# A minibinder interface with a DUF6702 family protein

The starting design is an 86-residue helical minibinder that sits against the strands of a DUF6702 family protein from Ekhidna sp. Every structure and every statement about binding here comes from computation, not measurement.

Target: MRKLISILLLSSFYFGFGHDIKMAMFEIYEGKSGLEMTVTVDKEDFYSALSEEFPTKIQEHEIRDLAFEYLESRVSIKVNGACTSFSIHEIESGDLNIHLKGSLNLEVDNVQKVTISNTCMIDLFEDHDNIVKLRLNDRNRSFRMHRNRTSTEAIY

Starting design: MDEDEIDIFEYLEENLKGKDIEEQFEVFESFIKMIFANNSGEEIDDIKSAFEELLKKAKEQNSKELLKGYFKLLKKYGKAVLKERQ

The binder's N-terminal loop forms backbone hydrogen bonds with target Ser142 and Arg144. Tyr11 in binder helix 1 hydrogen-bonds to target Asp129, while helix 2 lies across target Ile21, Met23, Thr40 and Val41. All changes are in the binder, and each variant is made from and compared with the working design, the best one so far.

## Helix 2 and the N-terminal loop

Changing Met34 to Ile in helix 2 leaves predicted affinity about the same. Methionine rests on target Met23, Thr40 and Val41, whereas isoleucine meets Met23 and Met25. Either hydrophobic side chain appears to suit this patch, and Met34 stays.

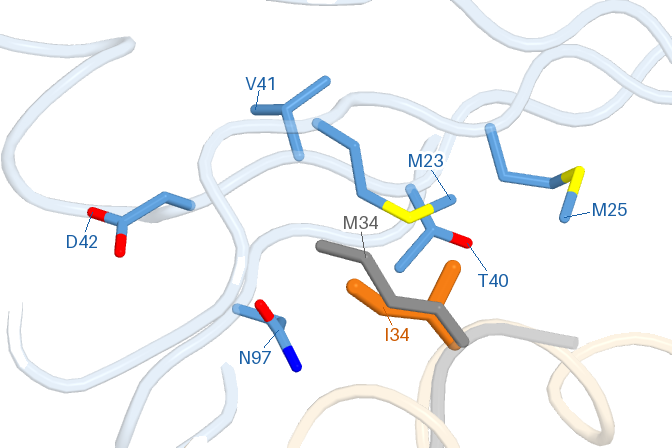
Met34 to Ile, with the old side chain gray, the new one orange, and target residues including Met23, Met25, Thr40 and Val41 blue. Each close-up shows one of several predicted models, with close polar atoms joined by dashes; the description keeps to bonds found in a majority of the models.

With Ile6 to Lys in the N-terminal loop, predicted affinity decreases sharply. Isoleucine lies against target Ser142, Phe143 and Arg144, but the variant cannot be placed reliably. A positive charge may be unwelcome beside that arginine. Ile6 is retained.

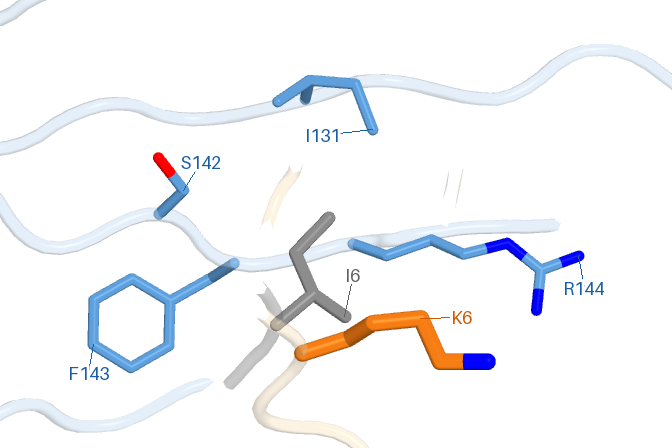
Ile6 to Lys, overlaid on the earlier pose, with target Ile131, Ser142, Phe143 and Arg144.

Asp4 to Ser, in the same loop, has little effect on predicted affinity and is not kept. Serine preserves the hydrogen bonds to target Arg144 and Thr152 but gives up the salt bridge to target Arg149. Binder Asp2 takes over that pairing, which may compensate.

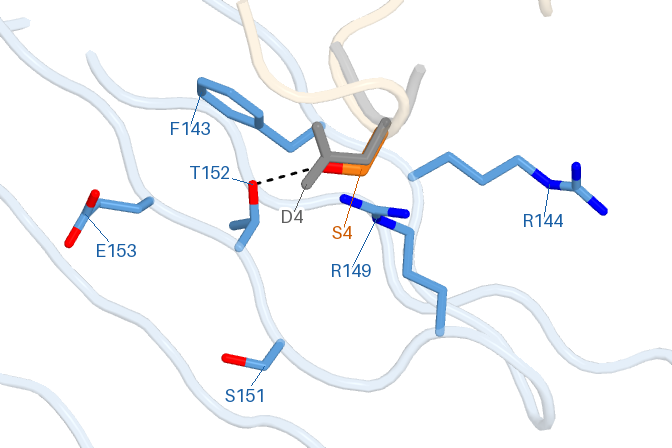
Asp4 to Ser beside target Arg144, Arg149 and Thr152.

After Ile35 to Val in helix 2, predicted affinity holds steady, so the working design stands. Both residues hydrogen-bond to target Lys133 through the backbone, an interaction that need not depend on side-chain length.

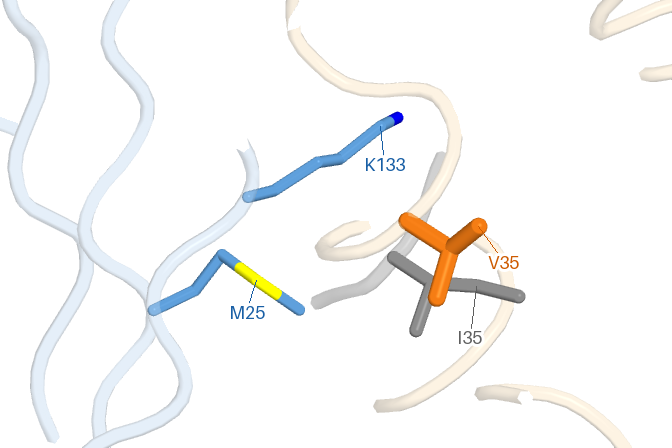
Ile35 to Val with target Met25 and Lys133.

## The acidic N-terminus and the helices

Together, Asp4 to Gly, Asn15 to Lys and Ile35 to Ser increase predicted affinity. Gly4 retains only the backbone bond to target Arg144, and Ser35 trades the bond to target Lys133 for a glancing contact with target Met25. In helix 1, where Asn15 has no steady partner, lysine forms a salt bridge with target Asp129, although it also approaches the positive Arg144.

The binder shifts, bringing its Asp2 to target Arg141 and Ile155 and its Glu3 backbone to target Thr152. The new charge pairs and glycine's flexibility may both help, but no single change can be credited. All three enter the working design.

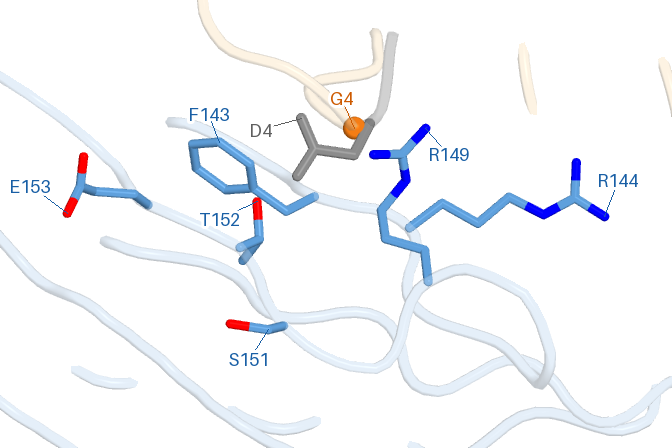
Asp4 to Gly with target Arg144, Arg149 and Thr152.

Combining Asp2 to Trp, Glu5 to Tyr and Lys83 to Ile causes a large decrease in predicted affinity. Asp2 and Glu5 both form salt bridges with target Arg141, which aromatic residues cannot replace, while Lys83 near the C-terminus has no stable contact. Lost charge pairing is a plausible cause, though the variant has no dependable pose to confirm it. It is discarded.

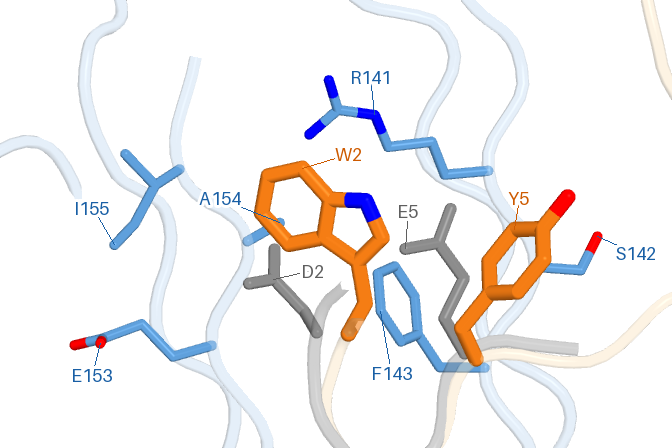
Asp2 to Trp and Glu5 to Tyr with target Arg141, Phe143 and Ile155.

For Asp2 to Ser with Phe31 to Asp, predicted affinity decreases, and neither is kept. The binder sits differently, with a hydrogen bond from Ser2 replacing the salt bridge to target Arg141. In helix 2, Phe31 only grazes target Ile21, and Asp31 only grazes target Gly16 and His99. Either the lost salt bridge or a disturbance of the binder's own packing could be responsible.

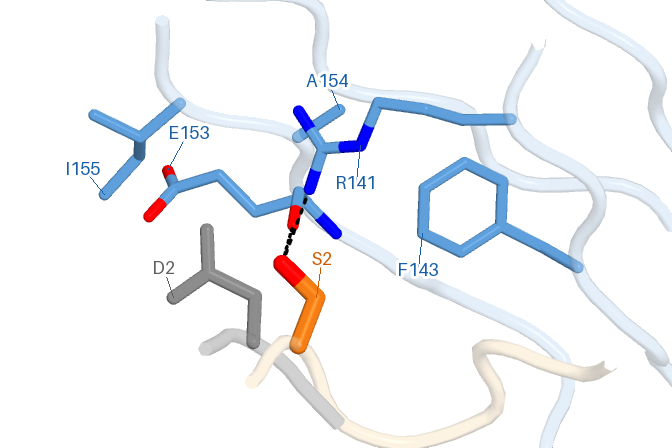
Asp2 to Ser near target Arg141, Phe143 and Glu153.

## Helix 2 and the C-terminal region

Pairing Ser30 to Thr with Lys33 to Arg in helix 2 increases predicted affinity. Serine hardly reaches target Ile21, whereas threonine, with its extra methyl group, rests against Ile21 and Met23. Arg33 keeps lysine's contacts with target Leu96 and Asn97, adds hydrogen bonds to both, and forms a salt bridge with target Asp42. Its broad guanidinium group seems well suited to engaging several partners at once. The contributions are not separated here, and both changes carry forward.

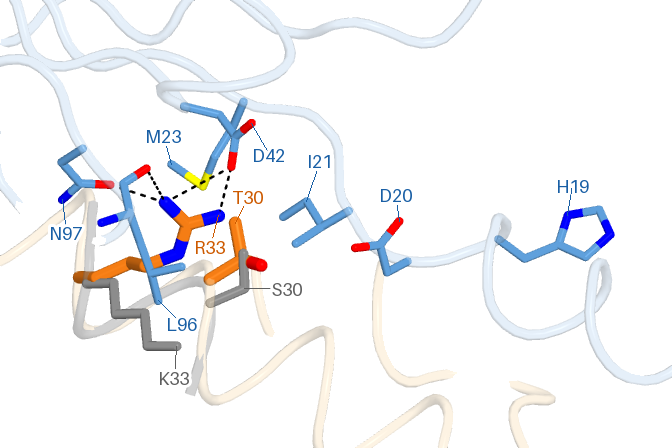
Ser30 to Thr and Lys33 to Arg with target Ile21, Met23, Asp42, Leu96 and Asn97.

Val27 to Ile, a turn earlier in the helix, makes no clear difference to predicted affinity. The larger side chain still meets target Ile21 and also reaches Asp20, a polar neighbor that probably offers it little. Val27 remains.

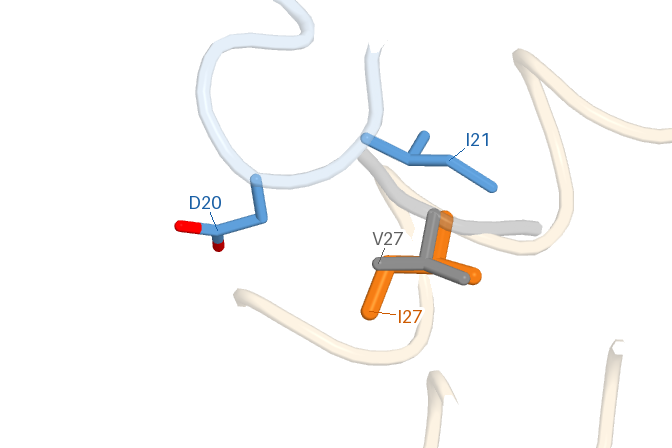
Val27 to Ile beside target Asp20 and Ile21.

With Lys83 to Gly in the C-terminal loop, predicted affinity increases. Lysine has no lasting contact and glycine merely brushes target Arg135 and Asn140, but the backbone of binder Leu82 gains a hydrogen bond to target Lys133. Added flexibility, or removal of a positive charge near these basic residues, may permit the approach. Gly83 joins the working design.

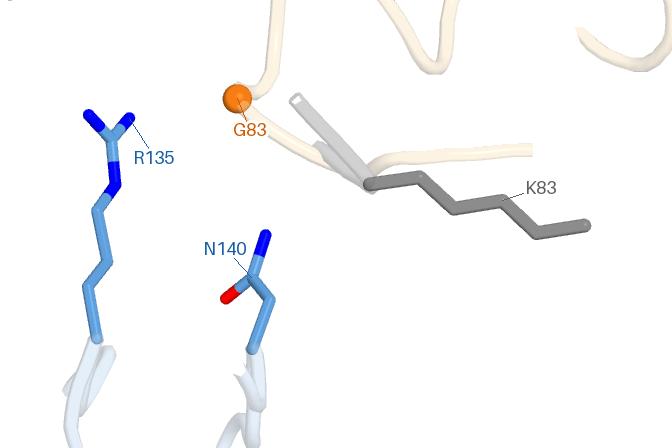
Lys83 to Gly, with the old binder overlaid on the new pose, near target Arg135 and Asn140.

Val27 to Ile combined with Leu67 to Phe decreases predicted affinity and is set aside. Ile27 again adds target Asp20 to its contact with Ile21, while position 67 in helix 4 has no steady target contact with either side chain. The earlier neutral result for Ile27 casts suspicion on Phe67, but the contacts do not explain the loss.

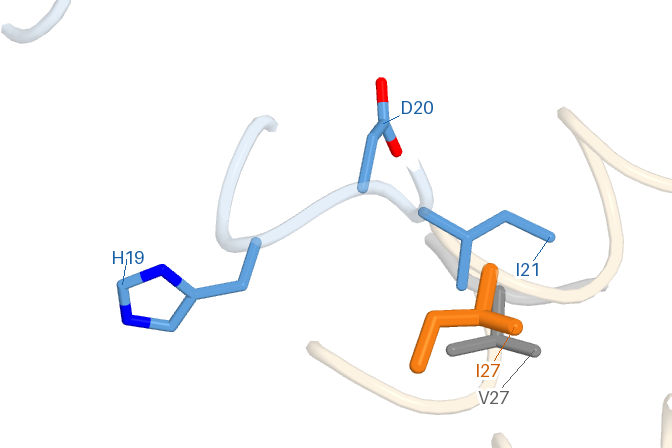
Val27 to Ile with target His19, Asp20 and Ile21.

## The target strands around Phe143 and Met23

A variant carrying Ile6 to Val, Val27 to Ile and Leu67 to Phe shows decreased predicted affinity. Val6 keeps the backbone bond to target Ser142 but no longer reaches Phe143. Ile27 stays on target Ile21, and Phe67 again lacks a target partner. Phe67 may strain the binder's fold, although it is not tested alone. None is adopted.

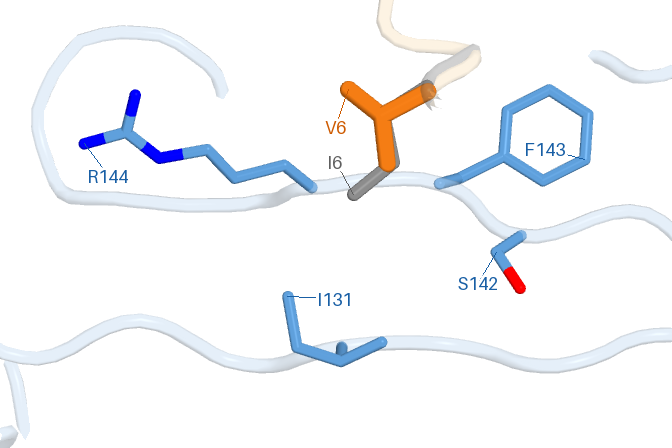
Ile6 to Val beside target Ser142, Phe143 and Arg144.

When Ile6 to Val accompanies Met34 to Ile, predicted affinity is essentially unchanged. Val6 again loses target Phe143. Ile34 gives up target Asp42 and gains Ala24 and Met25, while holding Met23, Thr40 and Val41. Both sites appear to tolerate a conservative hydrophobic exchange, and the working design stays as it is.

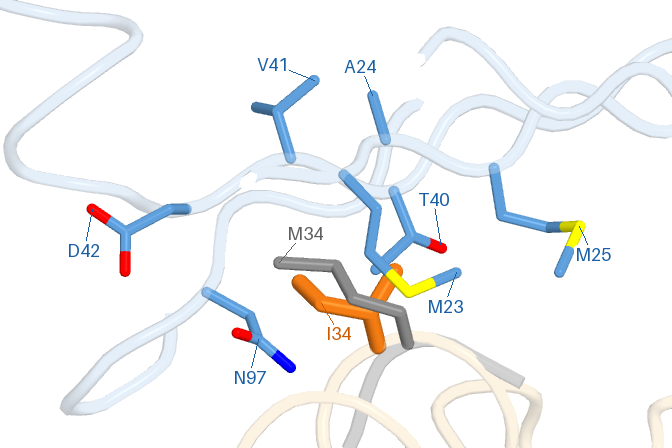
Met34 to Ile among target Met23, Ala24, Met25, Thr40 and Val41.

Ile6 to Lys, now made in the current working design, decreases predicted affinity and is rejected. The backbone bond to target Ser142 survives, but the packing along target Ser142, Phe143 and Arg144 disappears, as does the bond from binder Glu3 to target Thr152. Both lysine results suggest that a long, positive side chain fits poorly here.

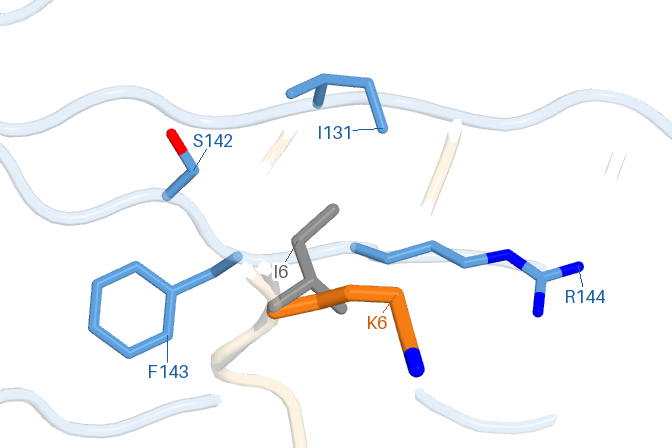
Ile6 to Lys with target Ile131, Ser142, Phe143 and Arg144.

Ile6 to Ala plus Asn38 to Met leaves predicted affinity about level, and neither carries forward. Met38, in the loop after helix 2, exchanges hydrogen bonds to target Glu27 and Thr38 for packing against target Met25 and Glu27. Ala6, like lysine, retains only the backbone bond to target Ser142. Lysine's penalty may therefore reflect its charge more than lost packing, unless Met38 is masking a cost of alanine.

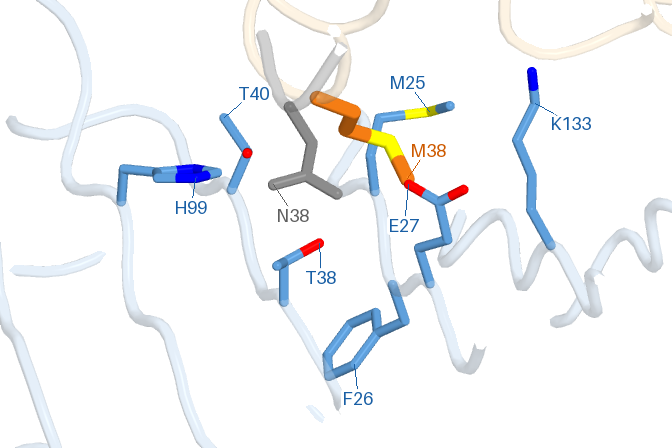
Asn38 to Met near target Met25, Glu27 and Thr38.

Making Met34 to Ile and Phe36 to Leu in helix 2 brings a decrease in predicted affinity. Ile34 again exchanges target Asp42 for Ala24 and Met25. Neither residue at position 36 engages the target steadily, yet binder Leu82 loses its bond to target Lys133. Since Ile34 is tolerated in other variants, Leu36 is the likelier cause, perhaps through altered packing between helices. The pair is dropped.

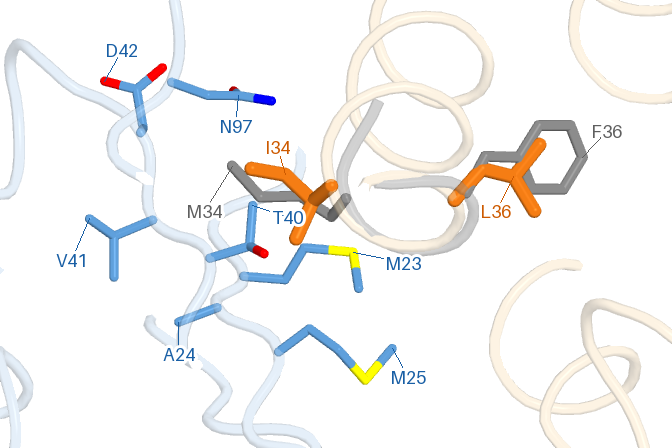
Met34 to Ile and Phe36 to Leu with target Met23, Met25, Thr40 and Asp42.

## The target surfaces around Ile21 and Thr152

With Lys19 to Leu and Thr30 to Ser, predicted affinity decreases steeply. Local contacts change little: loop position 19 still skims target Asp20, and position 30 still meets target Ile21. Elsewhere, the salt bridges from binder Lys15 to target Asp129 and from binder Arg33 to target Asp42 both vanish. Their loss may outweigh new packing against target Met23, but which change triggers it is unresolved. Neither is retained.

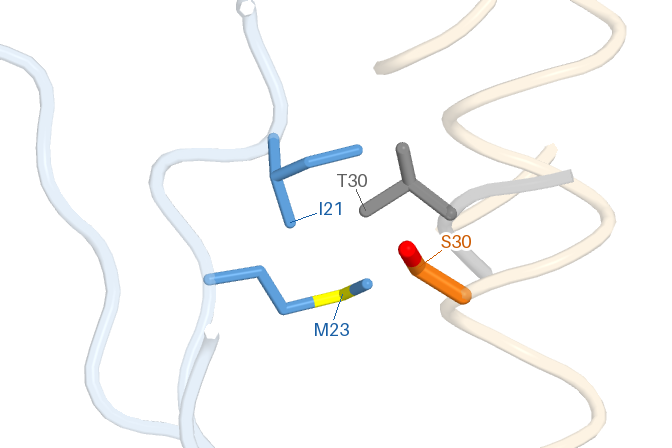
Thr30 to Ser beside target Ile21 and Met23.

Glu3 to Pro in the N-terminal loop gives much the same predicted affinity. The hydrogen bond to target Thr152 comes from the backbone and persists with proline, suggesting that the acidic side chain matters little here. Glu3 stays.

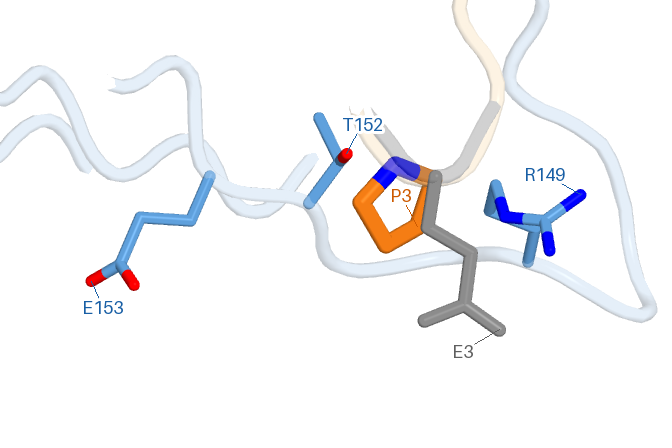
Glu3 to Pro with target Arg149, Thr152 and Glu153.

## The whole interface

The best design carries Asp4 to Gly, Asn15 to Lys, Ser30 to Thr, Lys33 to Arg, Ile35 to Ser and Lys83 to Gly. Its predicted affinity is far higher than that of the starting design, and its interface is modelled with confidence.

Final design: MDEGEIDIFEYLEEKLKGKDIEEQFEVFETFIRMSFANNSGEEIDDIKSAFEELLKKAKEQNSKELLKGYFKLLKKYGKAVLGERQ

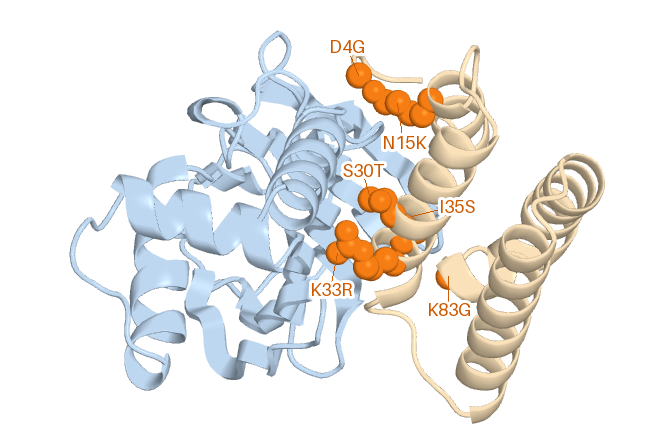
The final complex, with the target pale blue, the binder pale orange and side chains that differ from the start as orange spheres.

The predictions favor a binder whose N-terminal backbone pairs with target Ser142 and Arg144, with acidic residues at binder positions 2 and 5 facing target Arg141 and a nonpolar residue at position 6. In helix 1, the favored design sets Tyr11 and Lys15 against target Asp129. Along helix 2, it places Val27 and Thr30 on target Ile21, Arg33 among target Asp42, Leu96 and Asn97, and a hydrophobic residue at position 34 on target Met23. Glycine is preferred to lysine at binder position 83, near target Arg135.

The predictions argue against lysine at binder position 6 and against combinations that break the salt bridges to target Arg141, Asp129 or Asp42. More tentatively, they favor preserving binder Lys19, Phe31, Phe36 and Leu67, which have little or no target contact but whose replacement accompanies lower predicted affinity in every combination tried.